User: The target is uncharacterized FAD-binding protein C1783.01 from Schizosaccharomyces pombe.

Target sequence: YGIFAAPILDVRVLTNPGAVKRTYNLCLDISKYPLLEGKDWKIGGSFGIMPPNSDAEVLHLAHLLKIPQHELYVTKVLRTNGGRWPTIWGEDKPRCLYTSLYHIFKWCSDFISKPPTKSLIRLLAEHTLNPVEKSVLLALSDFRQDESYCRICTQSCVTLPDILEAFPSCHPPVDHLISALPQLMPRWYSISNDPSLANKRLEMAFTVQEYHSPNGQSRTGICTGFLEDLALAFLKARHDGSLANKKFTVPMFRGVQQNPFAK

Starting antibody Fv, numbered sequentially along each chain: VH: EVQLVQSGAEVKKPGESLRISCKGSGYTFTEYYMHWVRQAPGQGLEWMGGISPNSGGTGYNQKFKGRVTISADKSISTAYLQWSSLKASDTAMYYCARSYILGYEQSWFDPWGQGTLVTVSS VL: AIQLTQSPSSLSASVGDRVTITCSATQSLSYMHWYLQKPGQSPQLLIYLGSDRASGVPDRFSGSGSGTDFTLKISRVEAEDVGVYYCMQSLQYPWTFGQGTKVEIK

Co-folded model of the target and the binder:
């Protein structure tokens, strides 16, 4: 079961005047969703969205890793050992992937939504040339105590790019980094309309998730930020009269778990 | 042509109630927010609050919350600003304004109504 | 609430002069919106989203700026440009205006 690029049919701003949080409704065209085994959409069902990292975040990471922009898009052969990455679709067998570093950072690697693990920080320390920087990274990765890691990484919402900026002598091999990064996971949403109706439309609502970086910059959650960017671009195109010349899609897939109340 | 036409000038006494109106035409009324903006004599512009005509959801500047009520009747494409008990300090010009709602930082007023002068004096 | 402070509060210009109006915010913004209220009239949109001119606004009007400092410029002022100019932010409710800049033409 592949990811379906669902066209956006409509966007409605649900945010009332004076509200602190931003909320939207998306209407998606699921008329061409490939249904295997004759199954249909279920009442009370869910669906997943595969949010990409933004191009700005991918290019920023590539800059910090000193990857030349032309090498970012070169097709590489990667061998998987099976397991989770890139096995979103339940694939557990080793295979070769023919892809680019851009595609891996864009769609496969989660370097934004979670603080780096202690294991990842140890990898970074092992490839850090400055002795002072290395000693700090070793202390953060120390399994015998959590106080520094929790205070600096977890509570301050630190990301891999934040560490690479703070530790400029850190030059991890990209192959090792890709193996150590967690996989981007889907985000799950409830269907807000009755999909058993013959209109073949799926409606969902979302609220933008916000948090602050260590230097106080406002950041959005990967999925709700991605959805907001699409929603704003759709609304602008509708306002400008250019909507017919543009294509807005959400990468989504149907949930595999059955509603426990559907018999 | 998109137009906002407001009700006529009002002269009232303190303690009286008042409802002024703003009728939109030339556009789909429920697709935009409607706002009220106050201008006291010789002073600048203050956002009072707004309404989503489709949902009826409202928001108010804290300065005016509890002093005015904003409502809309989407069947006649009309928004209202209402006081239950006017004060002399409510003497001002009141404008309705339609907002383009595109999201974060991407809202502005276009067009504005012609204004309704409310004079409250003994 | 985000406070907007305009400078100058008033000015007098001759036809053909270059006029510059500034708007300073107490918080960083991406966009500023600008309105003109001609004498006896309601406000009208001049510039939205920082630099986009509203329909029918001549190209002598331009907006620029980012962060906390924004500027409206009139490259060659005309008699019809008389009135009070207001900046406005829509980042955060309550939406707020600057105190206004009165422009008189000699």
């Amino acid at each position: 079961y592949g990811i379906f690029a669902a066209p956006i049919l409509d966007v409605r701003v649900l945010t009332n005047p004076g509200a602190v949080k931003r909320t939207y409704n998306l209407c998606l065209d699921i008329s061409k969703y490939p249904l295997l085994e004759g199954k249909d959409w279920k009442i009370g069902g869910s669906f997943g969205i595969m949010p990409p990292n933004s191009d700005a975040e991918v290019l920023h990471l590539a800059h910090l890793l000193k990857i030349p922009q032309h090498e970012l898009y070169v097709t590489k052969v990667l061998r998987t050992n099976g397991g989770r990455w890139p096995t979103i679709w339940g694939e557990d067998k080793p295979r070769c992937l023919y892809t680019s570093l851009y595609h891996i950072f864009k769609w496969c690697s989660d370097f934004i939504s979670k603080p780096p693990t202690k294991s990842l920080i140890r990898l970074l320390a092992e490839h850090t040339l400055n002795p002072v920087e290395k000693s700090v990274l070793l202390a953060l990765s120390d399994f015998r105590q959590d106080e520094s890691y929790c205070r600096i990484c977890t509570q301050s919402c630190v990301t891999l790019p934040d560490i690479l900026e703070a530790f400029p002598s850190c030059h991890p091999p990209v192959d090792h980094l890709i193996s150590a990064l967690p996989q981007l996971m889907p985000r799950w949403y409830s269907i807000s309309n009755d999909p058993s109706l013959a209109n073949k439309r799926l409606e969902m609502a979302f609220t933008v998730q916000e948090y602050h970086s260590p230097n106080g910059q406002s950041r959005t959650g990967i999925c709700t930020g991605f959805l907001e960017d699409l929603a704003l671009a759709f609304l602008k195109a509708r306002h400008d009269g250019s909507l017919a010349n543009k294509k807005f899609t959400v990468p989504m897939f149907r949930g595999v778990q059955q509603n426990p109340f559907a018999k | 042509e998109v137009q906002l036409v407001q009700s006529g000038a009002e002269v009232k006494k303190p303690g009286e109630s008042l409802r002024i109106s703003c009728k939109g035409s030339g556009y789909t009324f429920t697709e935009y927010y409607m706002h009220w903006v106050r201008q006291a004599p010789g002073q600048g512009l203050e956002w009072m609050g707004g309404i989503s005509p489709n949902s009826g959801g409202t928001g108010y500047n804290q300065k005016f919350k509890g002093r005015v009520t904003i409502s809309a009747d989407k069947s006649i494409s009309t928004a209202y600003l209402q006081w239950s008990s006017l004060k002399a300090s409510d003497t001002a010009m009141y404008y309705c304004a339609r907002s383009y709602i595109l999201g974060y930082e991407q809202s502005w007023f276009d067009p504005w109504g012609q204004g309704t002068l409310v004079t409250v004096s003994s | 609430a985000i406070q907007l402070t305009q400078s100058p509060s008033s000015l007098s210009a001759s036809v053909g002069d270059r006029v510059t109006i500034t708007c300073s915010a107490t918080q960083s913004l991406s966009y500023m919106h600008w309105y003109l209220q001609k004498p006896g009239q309601s406000p009208q949109l001049l510039i939205y989203l920082g630099s986009d001119r509203a329909s029918g606004v001549p190209d002598r009007f331009s907006g620029s700026g980012s962060g906390t400092d924004f500027t409206l410029k009139i490259s060659r002022v005309e008699a019809e440009d008389v009135g009070v100019y207001y900046c406005m932010q829509s980042l955060q409710y309550p939406w707020t205006f600057g105190q206004g800049t009165k422009v008189e033409i000699k």

Advisor: All structures and outcomes here are computed predictions, and real binding may differ.

User: What does H:Tyr104→Arg do in the heavy chain's CDR-H3?

Advisor: The starting design has no reliable pose, so the tyrosine's contacts are unknown. The replacement is a large predicted gain and gives the new parent sequence. The arginine forms a salt bridge with target Glu210, which probably outweighs the charge repulsion from packing against target Arg22.

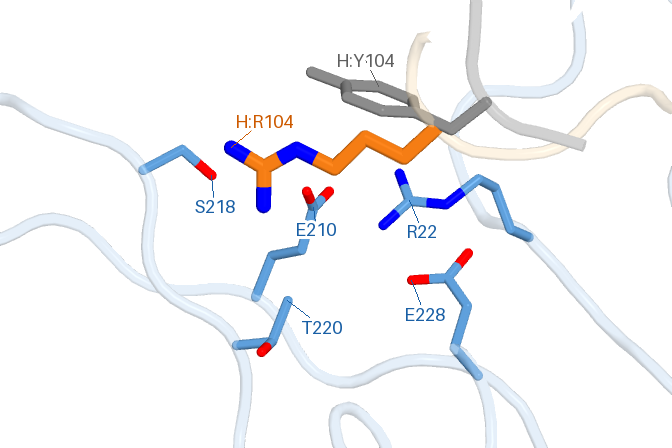
H:Tyr104→Arg, old side chain gray and new orange, with target Arg22, Glu210 and Glu228 in blue. Only one of the repeated predictions is pictured each time, with dashes for its possible hydrogen bonds; the text counts only contacts that most of the models share.

User: What about H:Ile101→Asp, H:Leu102→Met and H:Arg104→Tyr?

Advisor: The isoleucine touches target Leu235, the leucine Pro17, and the arginine Arg22 and Glu210. This mutant is inferior by the score. Its placement is uncertain, perhaps because it gives up both a salt bridge and hydrophobic packing.

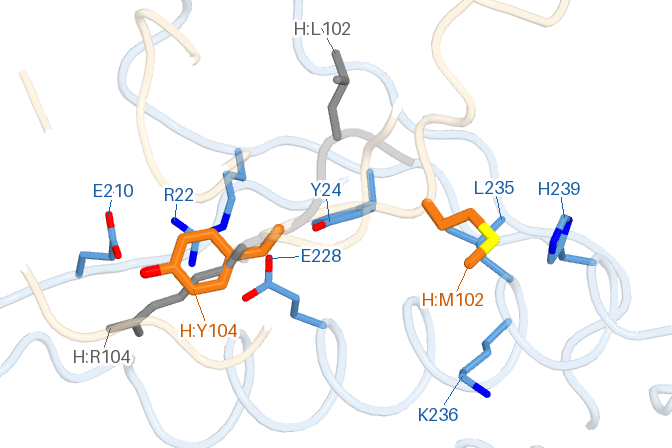
H:Arg104→Tyr and H:Leu102→Met, with target Arg22, Glu210 and Leu235.

User: And H:Ile101→Asp and H:Arg104→Tyr with H:Gln106→Glu?

Advisor: Besides the isoleucine and arginine contacts, this involves the glutamine's packing against target Leu232. The predicted loss is large. No dependable pose emerges; two added carboxylates may suit the target's leucine patch poorly.

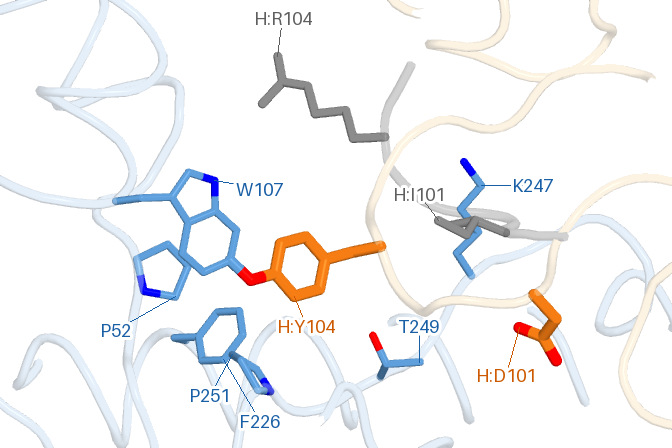
H:Arg104→Tyr and H:Ile101→Asp, old binder overlaid on the new pose, with target Trp107, Phe226 and Lys247.

User: Suppose H:Ile101→Asp and H:Arg104→Tyr come with H:Glu105→Gly.

Advisor: Unlike the other two residues, the glutamate has no consistent target partner. The mutant is probably inferior by the score, so the parent sequence stays. Its pose is too uncertain for contacts to explain why.

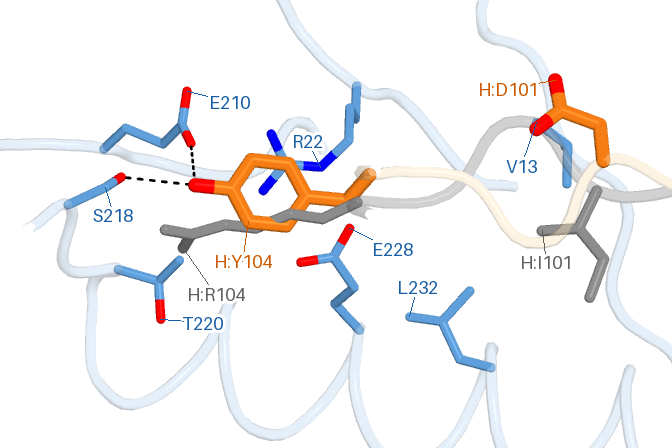
H:Arg104→Tyr and H:Ile101→Asp, with target Val13, Arg22 and Glu210.

User: How about H:Leu102→Ile with L:Tyr93→Leu in the light chain?

Advisor: Both old residues rest on target Pro17, and the CDR-L3 tyrosine also packs against Gly18 and hydrogen-bonds to its backbone. The prediction is essentially unchanged, and neither replacement is kept. H:Ile102 retains its contact, while L:Leu93 only grazes that loop. H:Tyr33 and H:Gly59 lose hydrogen bonds to the target, but new packing of H:Tyr100 against target Arg238 may compensate.

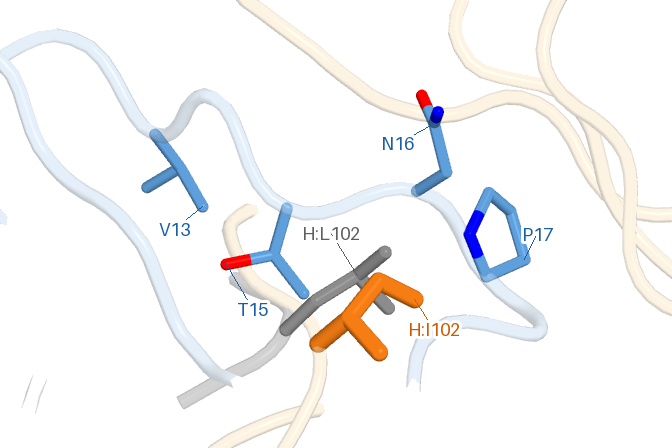
H:Leu102→Ile, with target Val13, Thr15, Asn16 and Pro17.

User: What follows from H:Gly103→Leu and H:Arg104→Glu?

Advisor: The glycine brushes target Arg22, Tyr24 and Leu232, and the arginine pairs with Glu210. These replacements are expected to hurt badly. Placement becomes unreliable: the glutamate may repel target Glu210, or the leucine may not fit.

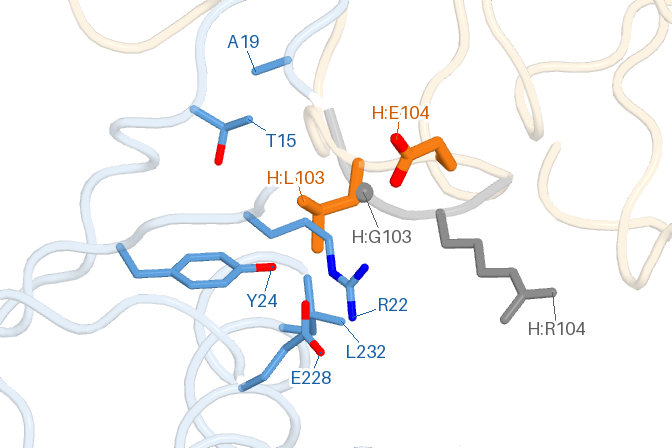
H:Arg104→Glu and H:Gly103→Leu, old binder overlaid on the new pose, with target Arg22, Tyr24 and Glu228.

User: What about H:Ile101→Asp and H:Arg104→Tyr with L:Leu91→Tyr?

Advisor: The isoleucine meets target Leu235 and the arginine Arg22 and Glu210, while the CDR-L3 leucine has no stable contact. The modelled interface improves, and this becomes the parent sequence. H:Tyr104 lies against target Arg22 and Leu232, with a backbone hydrogen bond to Tyr24. H:Asp101 skims target Val13, and H:Leu102 gains packing against target Leu235 and His239. L:Tyr91 has no steady partner either, but the same heavy-chain pair fares poorly in other combinations, so it may help indirectly, perhaps by supporting CDR-H3.

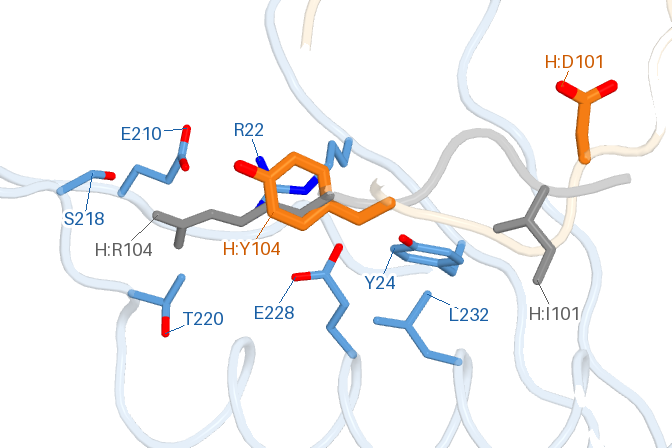
H:Arg104→Tyr and H:Ile101→Asp, with target Arg22, Tyr24 and Leu232.

User: And H:Asp101→Met with L:Tyr91→Leu?

Advisor: Between them, the old residues make only a glancing contact with target Val13. The modelled interface deteriorates sharply. No clear pose remains, and so small a contact cannot explain that, which suggests an effect on loop shape.

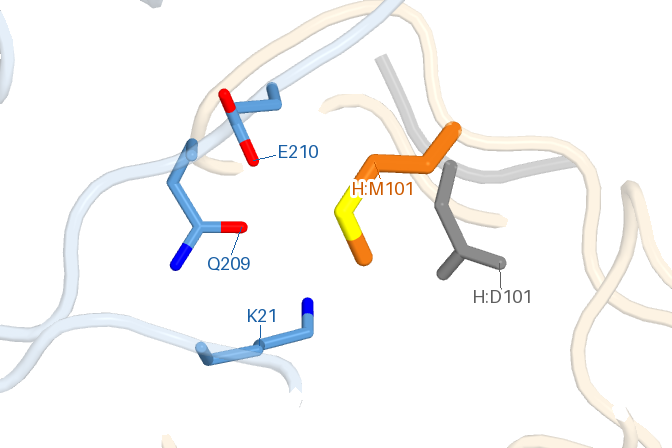
H:Asp101→Met, old binder overlaid on the new pose, with target Lys21, Gln209 and Glu210.

User: What do H:Glu31→Gly and L:Gln92→Arg do?

Advisor: Neither old residue, in CDR-H1 and CDR-L3 respectively, consistently reaches the target. The result is a predicted loss. L:Arg92 forms a salt bridge with target Glu210 but sits near Arg22, while H:Gly31 gains no contact. Repulsion or extra loop flexibility may outweigh the bridge.

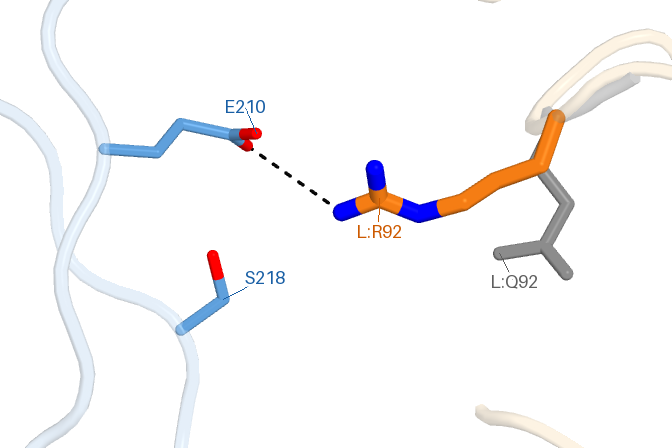
L:Gln92→Arg, with target Glu210 and Ser218.

User: How about H:Asp101→Pro with L:Tyr91→Leu?

Advisor: The aspartate grazes target Val13, and the tyrosine has no regular partner. The mutant is far inferior by the score and lacks a trustworthy pose. Proline may distort CDR-H3, though the shared loss of L:Tyr91 could explain both this and the H:Met101 mutant.

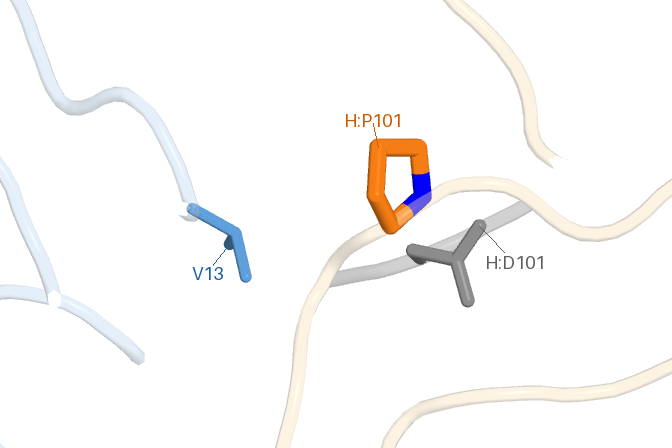
H:Asp101→Pro, with target Val13.

User: What happens with H:Tyr100→His and H:Tyr104→Arg?

Advisor: The first tyrosine leans on target His239; the second touches Arg22, Tyr24 and Leu232. The pair is expected to help and joins the parent sequence. H:Arg104 keeps those three contacts and adds packing and a salt bridge with target Glu228. H:His100 has no lasting contact, and H:Tyr33 loses a hydrogen bond to target Val13. The bridge is a plausible cause, although neither replacement is tested alone here.

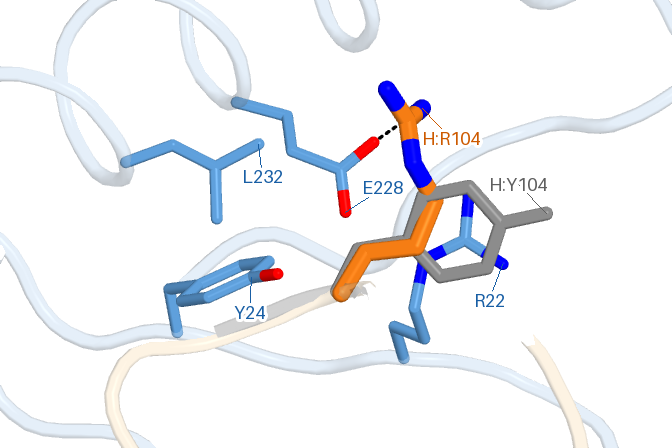
H:Tyr104→Arg, with target Arg22, Tyr24, Glu228 and Leu232.

User: And H:Asp101→Asn, H:Ser107→Asn and L:Leu49→Phe?

Advisor: The aspartate brushes target Val13, the serine has no steady partner, and the CDR-L2 leucine lies against target Lys236. The mutant is about level by the score, so the parent sequence stays. H:Asn101 packs more fully against Val13, H:Asn107 adds no contact, and L:Phe49 still meets Lys236, so the new residues seem to fill similar roles.

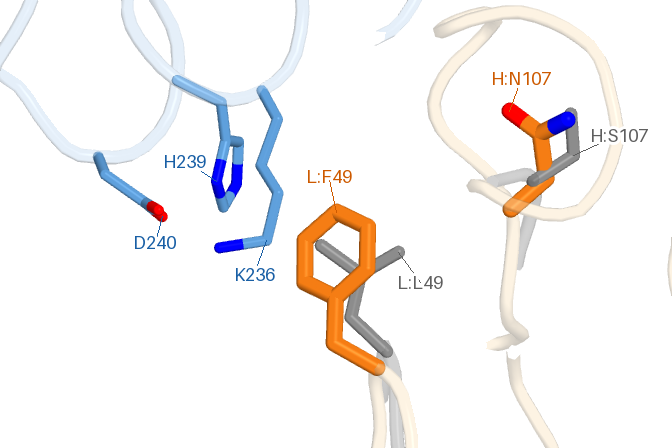
L:Leu49→Phe and H:Ser107→Asn, with target Lys236, His239 and Asp240.

User: What about H:His100→Tyr with L:Tyr91→Leu?

Advisor: The histidine has no stable contact, and the tyrosine now lightly touches target Glu210 and Ser218. This is a large predicted loss. H:Tyr100 regains target His239, while L:Leu91 has no consistent partner. These contacts explain little, again hinting at a structural role for L:Tyr91.

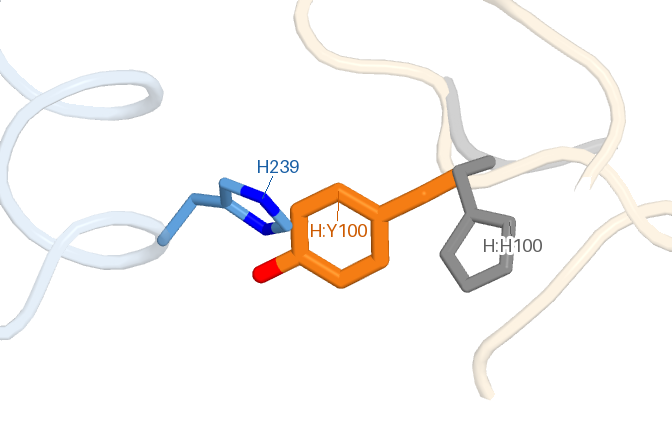
H:His100→Tyr, with target His239.

User: What do H:His100→Trp, H:Arg104→Tyr and L:Tyr91→Leu do?

Advisor: Of these, only the arginine engages the target substantially, at Arg22, Tyr24, Glu228 and Leu232. The modelled interface deteriorates greatly. The pose is unresolved; the lost salt bridge, tryptophan's bulk and the removal of L:Tyr91 could each contribute.

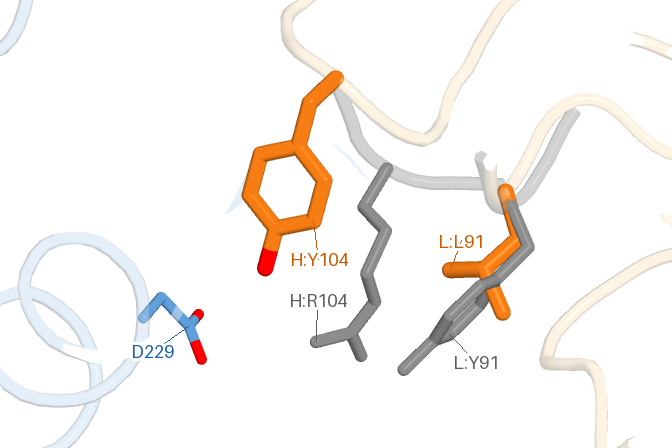
H:Arg104→Tyr and L:Tyr91→Leu, old binder overlaid on the new pose, with target Asp229.

User: Which design is best overall?

Advisor: The one carrying H:Tyr100→His, H:Ile101→Asp, H:Tyr104→Arg and L:Leu91→Tyr. It is far superior to the start by the score, with a confidently modelled interface.

Final sequence: VH: EVQLVQSGAEVKKPGESLRISCKGSGYTFTEYYMHWVRQAPGQGLEWMGGISPNSGGTGYNQKFKGRVTISADKSISTAYLQWSSLKASDTAMYYCARSHDLGREQSWFDPWGQGTLVTVSS VL: AIQLTQSPSSLSASVGDRVTITCSATQSLSYMHWYLQKPGQSPQLLIYLGSDRASGVPDRFSGSGSGTDFTLKISRVEAEDVGVYYCMQSYQYPWTFGQGTKVEIK

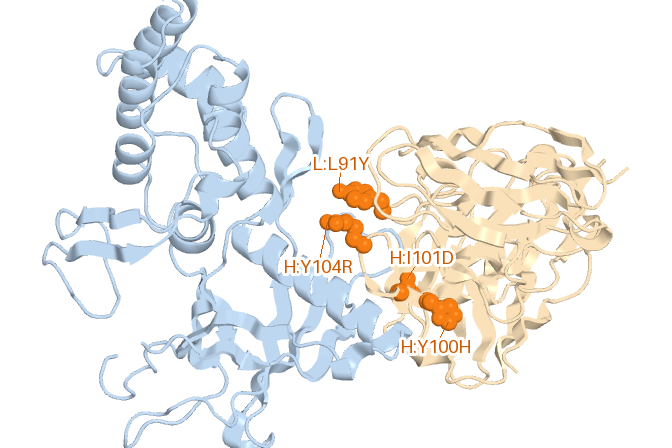
The final complex, target pale blue and binder pale orange, with side chains that differ from the start as orange spheres.

User: What does this target want from a binder?

Advisor: The predictions favor arginine at H:104, long enough to pack along target Arg22 and Leu232 while pairing with Glu228; tyrosine serves only in some combinations. Against the target's helix, they favor mostly hydrophobic and aromatic side chains: H:Leu102 on Leu235 and His239, H:Trp108 on His239, and L:Tyr31 and L:Leu49 on Lys236, with polar H:Gln106 bonding to Leu232's backbone. The target's Thr15 to Gly18 loop takes aromatic packing from H:Tyr33 and L:Tyr93, plus a backbone hydrogen bond from H:Gly59.

They also favor tyrosine at L:91 despite its scant contact: every mutant returning it to leucine fares far worse, though always alongside other replacements. They disfavor combining bulk at H:103 with an acid at H:104, and they caution against counting on a salt bridge that brings another positive charge beside target Arg22.